# A minibinder against a DUF2147 domain-containing protein

Our target is a DUF2147 domain-containing protein from Alphaproteobacteria.

Target sequence: MKIFYILIIFFLNISNSYSKSYELEWTGDMEFTKSITYQDKSIFKIVHPKGYWKDSDGNFGNFSCLGWVKNIKDKEILEVNCEALDNENDKFWVILNRNSEIGAGVGVSTYIDATGKYKKLINKKCKYAINYFQTGFFYKQVC

Starting binder: DDDDDDDEIEKEFEEMDDDDENSIEWLEEFKEFFQENKQAAERMEALSGDEEAAALVRRLTRMIRRITRALRRKRARR

Structure prediction before any mutation:
């Protein structure tokens, strides 16, 4: 009887931990510095997203990004370079790429540099989902 | 035509996927993410009648439908 409960508790804990990959949630605001609007109403923008993040390992901090966005017809294409700082003063840098519909979509994040515990993520490519509300956004990354 | 839209969404997600098994897993995680955000937007719409919240509900509903179709297609190829 006691061994059975121990095995059940053990499997439940292992299953929960084993089923989760490294995850990162980002919440922030999309700031625009400059924009160009063409005759066909497509737009090119320079953007400075910033906000806060937390991950599945209990780390958290802030981030800031610099990049560009193209809005062509119903599509949004972007590349931004981001710097993140954690609660222990370690950092990571990612490049975000996305080609999706406007307002919500899925993209790729690529770790290009890092310090401390994040060095193991360098060169890793992950997937992210994002949606906007006004200029704010909600972002989830899974590696 | 709805089939054309589904094909476009399928190609978008597949172009970002190096492994079919991994694509099913992250698509399921993102479906849950969009569902949670849709529920929050629905509550905001119900409380205040906010038009941007209503637009977000419609957008997330479309995204969830597209992910669900992509998941069905990927599972059928296995």
């Amino acid at each position: 009887m006691k061994i059975f409960y121990i095995l059940i508790i053990f499997f439940l804990n292992i299953s929960n931990s084993y089923s989760k990959s490294y995850e990162l949630e980002w919440t922030g605001d999309m700031e625009f510095t400059k924009s160009i609007t063409y005759q066909d109403k497509s737009i090119f923008k320079i953007v400075h997203p910033k906000g806060y993040w937390k991950d599945s390992d209990g780390n958290f901090g802030n981030f800031s990004c610099l990049g560009w966005v193209k809005n062509i017809k119903d599509k949004e294409i972007l590349e931004v370079n981001c710097e993140a700082l954690d609660n222990e003063n370690d950092k990571f840098w990612v490049i975000l790429n996305r080609n999706s519909e406007i307002g919500a979509g899925v993209g790729v994040s690529t770790y290009i540099d890092a310090t401390g515990k994040y060095k193991k993520l360098i060169n890793k490519k992950c997937k992210y989902a994002i949606n906007y509300f006004q200029t704010g956004f909600f972002y989830k990354q899974v590696c | 035509d709805d089939d054309d839209d589904d094909d476009e969404i399928e190609k978008e997600f597949e172009e970002m996927d190096d492994d079919d098994e991994n694509s099913i897993e992250w698509l399921e995680e993102f479906k849950e993410f969009f569902q949670e955000n849709k529920q929050a937007a629905e509550r905001m719409e119900a409380l205040s009648g906010d038009e941007e919240a209503a637009a977000l509900v419609r957008r997330l509903t479309r995204m969830i439908r597209r992910i669900t179709r992509a998941l069905r297609r990927k599972r059928a190829r296995r």

Everything we say about structures and binding comes from computational prediction, not measurement.

## Helix 2 and the strands beneath it

Our first mutant combines p.Glu8Ile, p.Phe13Asp and p.Phe33Leu, and relative to the starting design, our reference, it is predicted to associate more weakly with the target. In the binder's helix 2, Phe33 lies across the target's Ala129, Phe138, Tyr139 and Lys140, whereas leucine reaches only Ala129. In the N-terminal loop, Asp13 gives up contact with target Val106. The new packing of Ile8 around target Ile77 apparently cannot compensate.

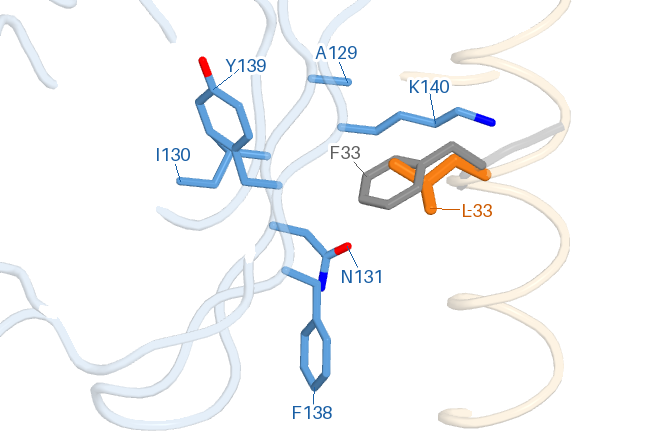
Here is p.Phe33Leu near target Ala129, Phe138, Tyr139 and Lys140, with the old side chain gray, the new one orange and target residues blue, as in all close-ups. Dashes in these pictures mark polar contacts in a single prediction; a bond that most other predictions lack is treated as absent in the text.

With p.Phe33Ile, p.Asp50Asn and p.Ala53Asp, the predicted grip loosens sharply. The mutant cannot be placed on the target with confidence, so we have no new contacts to read. Binder Asp50 and Ala53 only graze target Phe133, making the lost Phe33 ring the natural suspect.

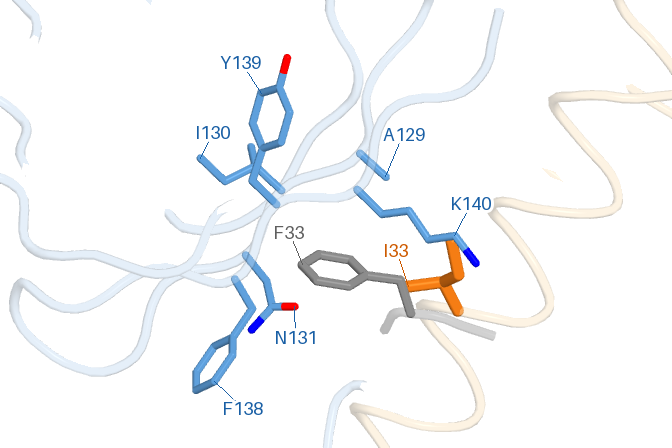
We see p.Phe33Ile beside target Ala129, Phe138, Tyr139 and Lys140.

Introduced into the reference, p.Glu29Leu and p.Glu52Gln produce essentially no change in computed binding. Binder Glu29 forms a salt bridge with target Lys140 but sits near the like-charged Glu23. Leucine removes both attraction and repulsion, which may cancel, and still touches target Val142. In helix 3, Gln52 preserves a hydrogen bond to target Gln134.

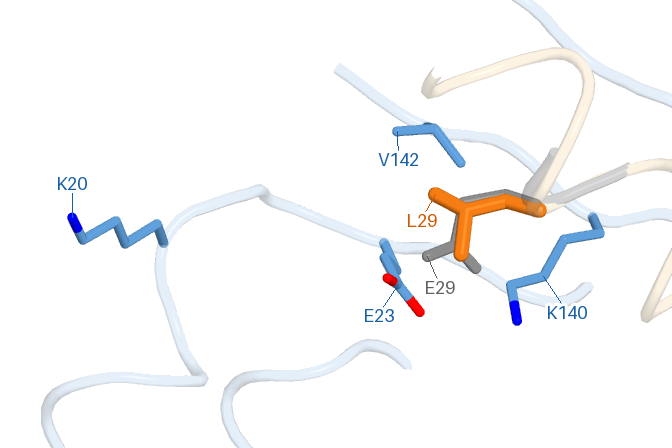
This is p.Glu29Leu among target Glu23, Lys140 and Val142.

The combination of p.Phe30Ile, p.Phe34Ile and p.Arg66Asn is predicted to be detrimental to binding. Binder Phe30 spans the target's Val106, Lys127, Tyr128, Ala129 and Val142, but isoleucine retains only Ala129. Ile34 scarcely reaches the surface, and Asn66 loses the salt bridge to target Glu101. Short, branched side chains seem poor replacements for broad rings here.

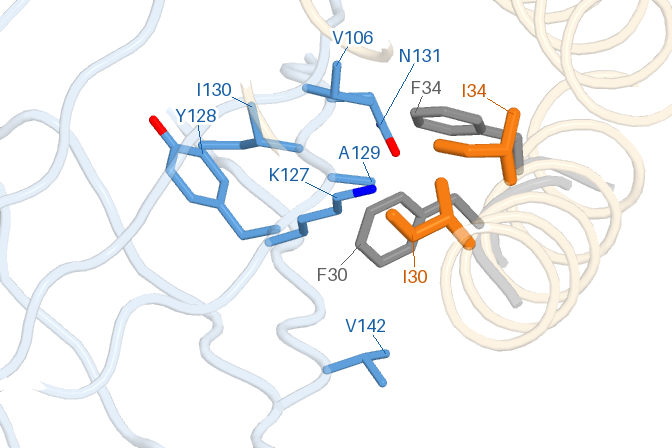
Both p.Phe30Ile and p.Phe34Ile appear against target Val106, Lys127 to Asn131, and Val142.

## Helix 3 and its neighbors, from Glu101 to Gln134

Now take p.Glu52Asp with p.Met63Glu. The modelled hold is firmer, and this mutant becomes the reference. Asp52 keeps the contacts with target Phe133 and Gln134, while Glu63 largely withdraws from target Ala104 and Gly105, where methionine rested. Nearby, binder Arg59 gains a salt bridge to target Glu101 and a hydrogen bond to the Ala104 backbone. The benefit may therefore be indirect.

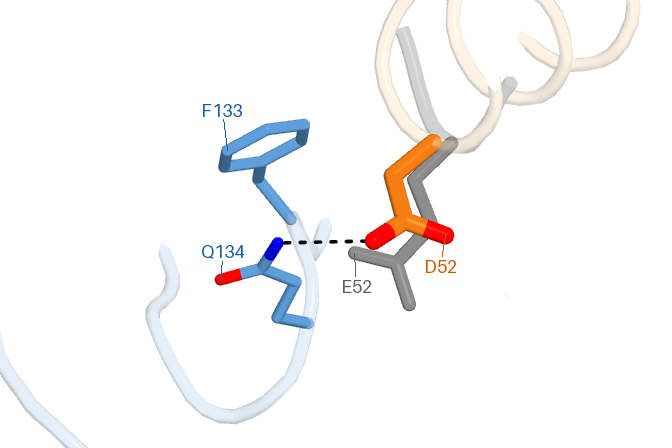
Here p.Glu52Asp faces target Phe133 and Gln134.

Together, p.Trp26Gln, p.Phe30Trp and p.Asn37Gln greatly weaken the predicted association. Gln26 only brushes target Lys127, on which tryptophan rested. Trp30, although larger than phenylalanine, loses target Tyr128 and Val142, suggesting that shape matters more than size. Gln37 keeps the hydrogen bond to target Asn131.

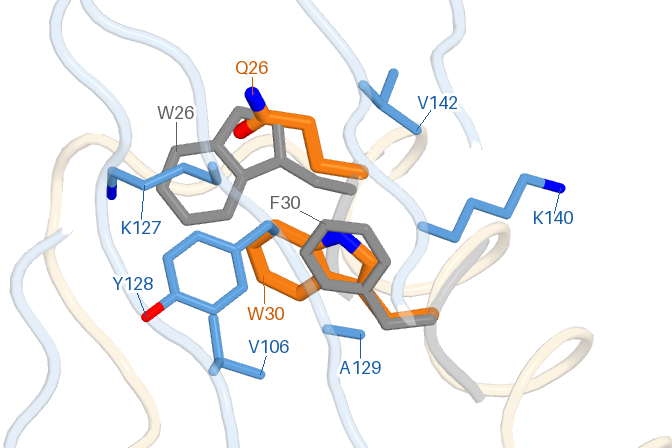
We see p.Phe30Trp and p.Trp26Gln near target Val106, Lys127, Tyr128 and Val142.

With p.Asn22Ser, p.Trp26Gln and p.Arg59Ile, the computed grip tightens, and we carry all three forward. The binder shifts, and Ser22, in a loop, now meets target Lys127. Gln26 contacts Lys127 too, and hydrogen-bonds to the target's Val142 backbone, so the same glutamine behaves differently in different company. Ile59 still covers target Gly103 and Ala104, while binder Arg62 takes over the backbone hydrogen bonds that Arg59 made.

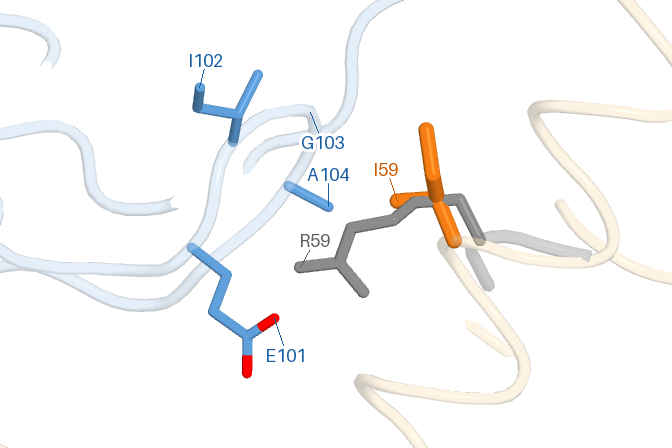
This is p.Arg59Ile beside target Glu101 to Ala104.

Introducing p.Met44Leu, p.Glu63Trp and p.Arg66Val produces a loss in predicted binding. Leu44, in helix 2, meets target Phe133 as methionine does, and Val66 gives up only marginal contacts. Trp63 extends from target Ala104 to Gly105 and Val106 and hydrogen-bonds to Glu101, but binder Arg62 loses contacts with target Glu101 and Ile102. The bulky ring may be displacing its neighbor.

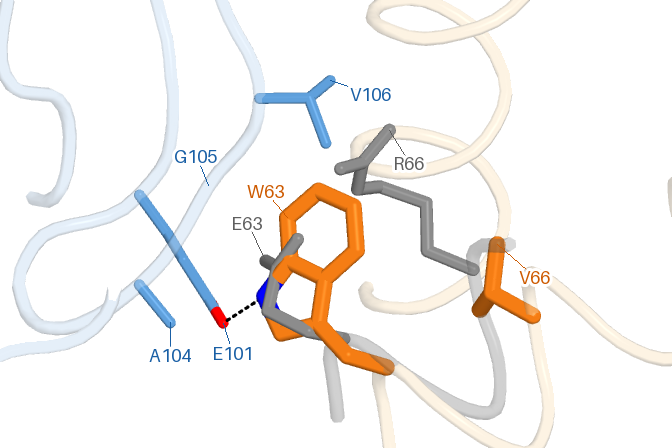
Both p.Glu63Trp and p.Arg66Val appear near target Glu101 and Ala104 to Val106.

The pair p.Glu15Val and p.Met44Leu is predicted to be neutral for binding. Neither residue at position 15, in helix 1, touches the target steadily. Leucine and methionine, both hydrophobic, seem interchangeable against target Phe133.

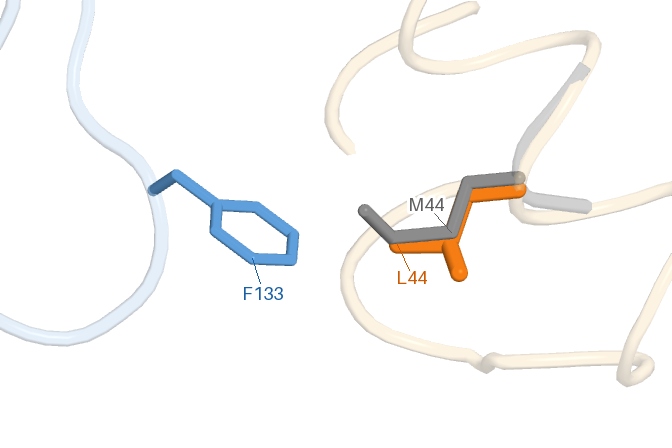
Here p.Met44Leu sits against target Phe133.

For p.Gln26Ile, p.Phe30Asn and p.Glu63Ser, the modelled hold is far looser. The binder adopts a different pose, with Asn30 hydrogen-bonding to target Asn123 and Lys125, Ile26 grazing Asn123, and Ser63 at target Ile112. Losing both the Phe30 ring and the Gln26 hydrogen bond plausibly removes what positions helix 2.

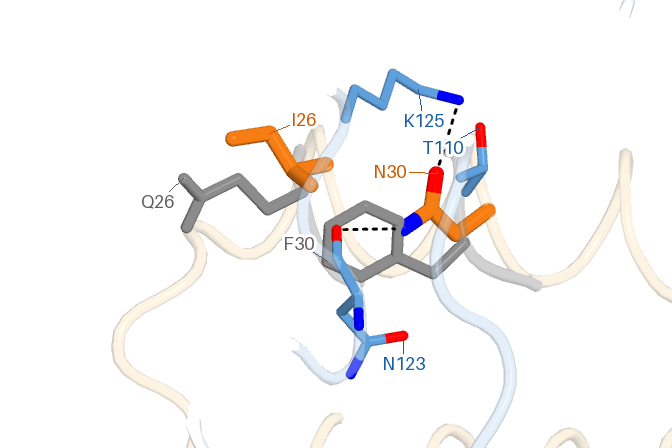
We see p.Phe30Asn and p.Gln26Ile near target Thr110, Asn123 and Lys125, with the old binder overlaid on the new pose.

Relative to the reference, p.Ala53Ser and p.Glu63Arg leave the predicted association about the same. Ser53, like alanine, only skims target Phe133. Arg63 forms a salt bridge with target Glu101, as does binder Arg66, but Arg62 stops packing there and Ile59 leaves target Ala104. The gains and losses may simply balance.

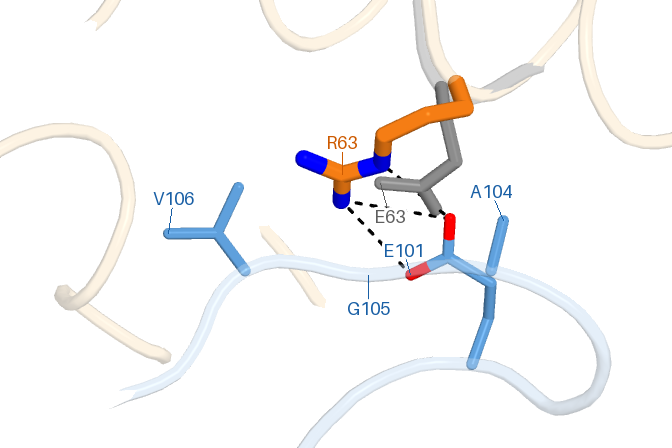
This is p.Glu63Arg near target Glu101 and Ala104 to Val106.

## Helices 1 and 2, around Val106 and Ala129

With p.Phe13Gln, p.Phe33Ile and p.Asp50Val, the computed grip loosens greatly. Positions 13 and 50 have little contact to lose in this reference. Ile33, however, keeps only target Lys140 from the patch phenylalanine covers. Binder Gln26 also loses its hydrogen bond and Glu29 its salt bridge, as though the ring steadies this whole stretch.

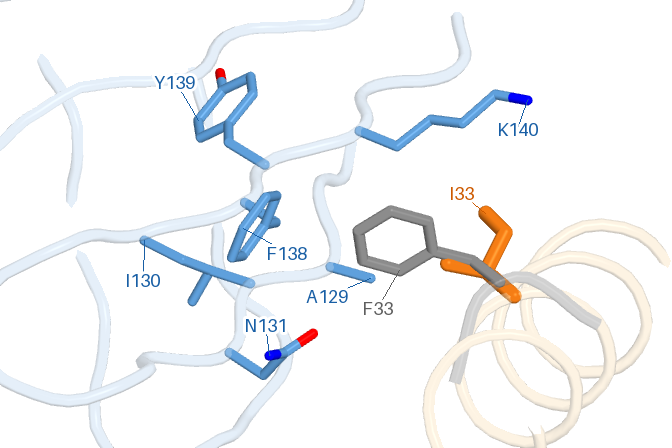
Here p.Phe33Ile is drawn with target Ala129, Phe138, Tyr139 and Lys140.

Introduced together, p.Phe34Ala and p.Glu63Leu produce a loss in predicted binding. Alanine cannot reach target Ala129 and Ile130 as Phe34 does, and Leu63 touches target Gly105 instead of Ala104. The binder shifts and Gln26 loses its backbone partner. Phe34 may be a supporting anchor, though either substitution could be responsible.

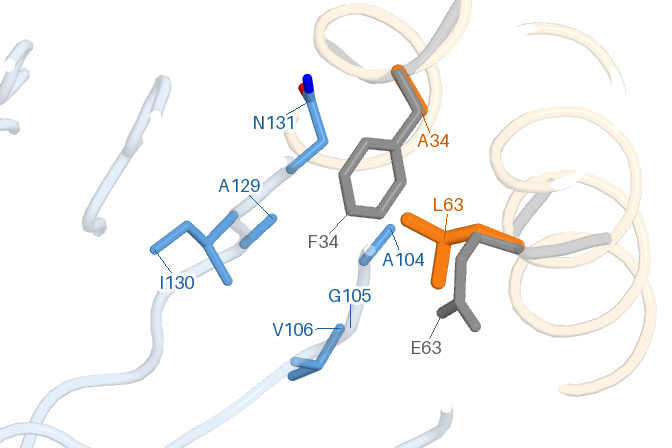
Both p.Phe34Ala and p.Glu63Leu appear with target Ala104 to Val106 and Ala129 to Asn131.

The combination of p.Asp18Val, p.Asp19Val and p.Met44Leu is predicted to be beneficial, and it becomes our reference. In helix 1, Val18 trades a salt bridge with target Lys127 for packing across Val106, Gly107, Val108 and Lys127. Val19 settles onto target Val106, which aspartate only grazed, and binder Phe13 gains a backbone hydrogen bond with target Asn99. Leu44 still meets target Phe133 and looked neutral earlier, so the valines probably account for the gain by covering a nonpolar patch ill suited to carboxylates.

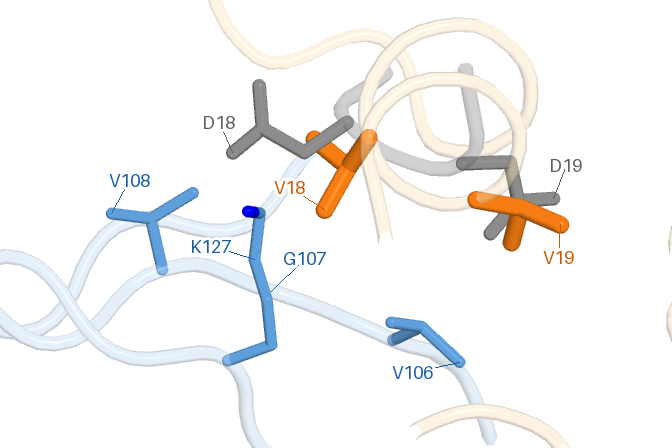
We see p.Asp18Val and p.Asp19Val over target Val106, Gly107, Val108 and Lys127.

For p.Phe30Tyr, p.Leu56Tyr and p.Ile59Phe, the modelled hold is much looser. Tyr30 loses target Val106 but hydrogen-bonds to the Lys127 and Val142 backbones. Tyr56 adds a hydrogen bond to target Asn131, and Phe59 keeps target Gly103 but loses Ala104. Meanwhile, binder Phe13 and Glu14 lose their bonds to target Asn99, and Glu14 its salt bridge to Lys75. Perhaps the larger side chains unseat the binder, but the local contacts hardly explain so large a drop.

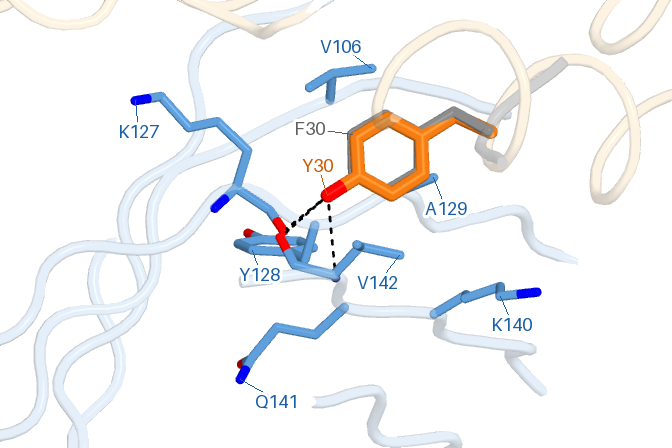
This is p.Phe30Tyr among target Val106, Lys127, Tyr128, Ala129 and Val142.

## The Phe133 edge and the wider interface

Together, p.Leu44Pro, p.Asp52Thr and p.Arg62Glu weaken the predicted association. Pro44 leaves target Phe133 and may distort helix 2. Thr52 keeps Phe133 but loses target Gln134. Glu62 replaces a salt bridge to target Glu101 with a like charge that makes no steady contact. Any of these could contribute.

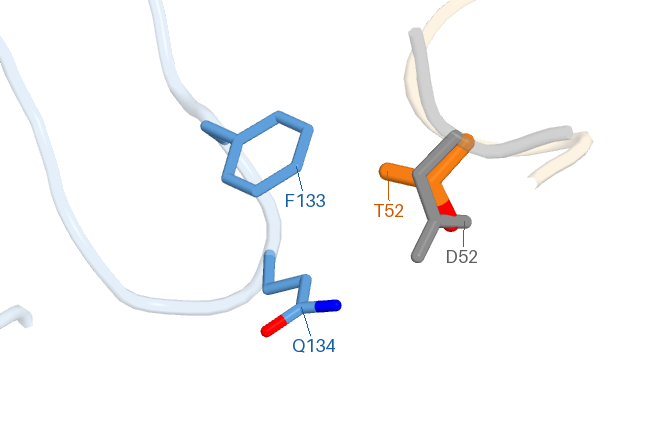
Here p.Asp52Thr faces target Phe133 and Gln134.

With p.Asp50Glu, p.Asp52Asn and p.Arg66Tyr, the computed grip neither tightens nor loosens. Glu50 gives up a glancing contact with target Phe133, and Tyr66 exchanges the salt bridge to target Glu101 for a hydrogen bond. Asn52 keeps Phe133 but loses Gln134, just as threonine did, so that hydrogen bond looks dispensable.

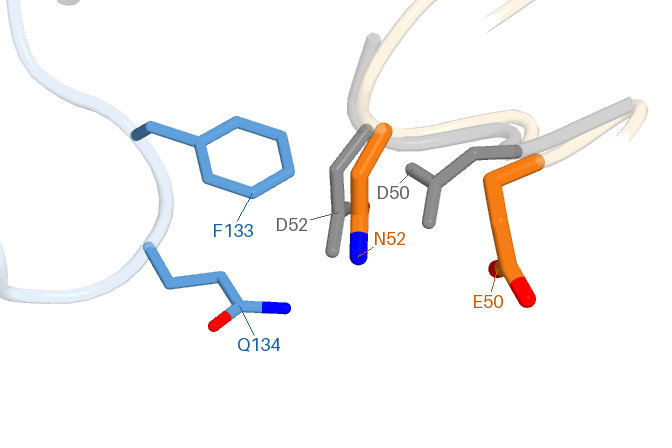
Both p.Asp52Asn and p.Asp50Glu appear near target Phe133 and Gln134.

Introducing p.Phe30Gln, p.Phe33Tyr and p.Arg66Val produces a large loss in predicted binding. Both helix 2 positions leave their usual patches: Gln30 makes a backbone hydrogen bond to target Asn131, and Tyr33 lies against target Gly103 and Asn131. Val66 loses target Glu101. The added polarity probably keeps the helix from seating as before.

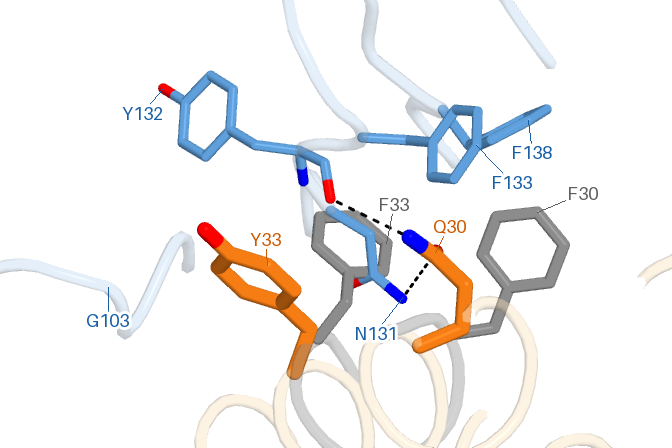
We see p.Phe33Tyr and p.Phe30Gln near target Gly103, Asn131 and Phe138, with the old binder overlaid on the new pose.

The set p.Glu10Arg, p.Glu14Gln and p.Asp52Glu is predicted to be neutral. Position 10 bonds to target Asn99 through its backbone, which arginine can do equally well. Gln14 loses the bonds to target Lys75 and Asn99 at no evident cost. Glu52 still meets target Phe133 and Gln134, hinting that the earlier gain owed more to Glu63 than to Asp52.

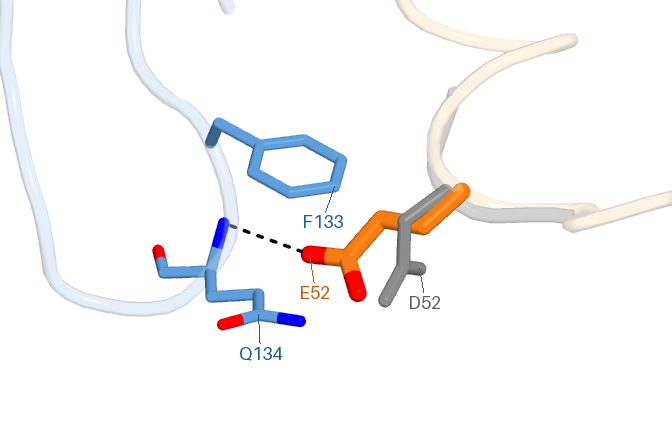
This is p.Asp52Glu beside target Phe133 and Gln134.

## The interface as a whole

The best design carries p.Asp18Val, p.Asp19Val, p.Asn22Ser, p.Trp26Gln, p.Met44Leu, p.Glu52Asp, p.Arg59Ile and p.Met63Glu. It is predicted to bind far better than the starting design, with a confidently modelled interface.

Final binder: DDDDDDDEIEKEFEEMDVVDESSIEQLEEFKEFFQENKQAAERLEALSGDEDAAALVRILTREIRRITRALRRKRARR

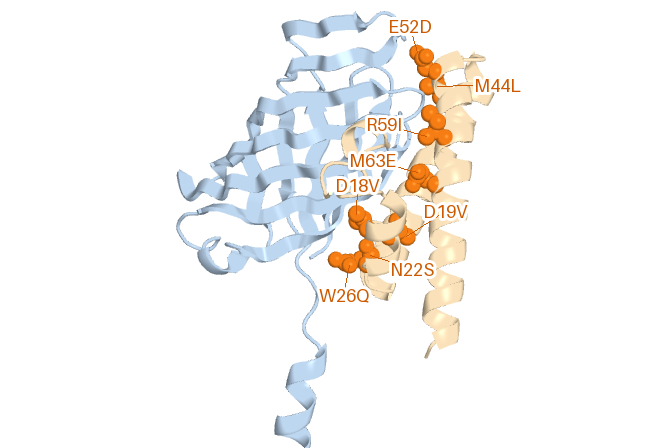
The whole final complex shows the target in pale blue, the binder in pale orange and the side chains that differ from the start as orange spheres.

So what does this target want? The predictions favor phenylalanines at binder positions 30, 33 and 34, covering the strands around target Ala129. Every mutant that alters one fares worse, although always alongside other substitutions. They also favor small hydrophobic residues at 18 and 19 over target Val106, and a glutamine at 26 that can reach the Val142 backbone.

Around that core, the favored binder has leucine or methionine at 44 against target Phe133, leucine at 56, isoleucine at 59, and arginine at 62 facing target Glu101. Position 52 accepts several acids and amides, and 63 accepts glutamate or arginine. The models argue against replacing the phenylalanines, even with other aromatics, and more tentatively against crowding helix 3 with large rings, placing proline at 44 or putting an acid at 62.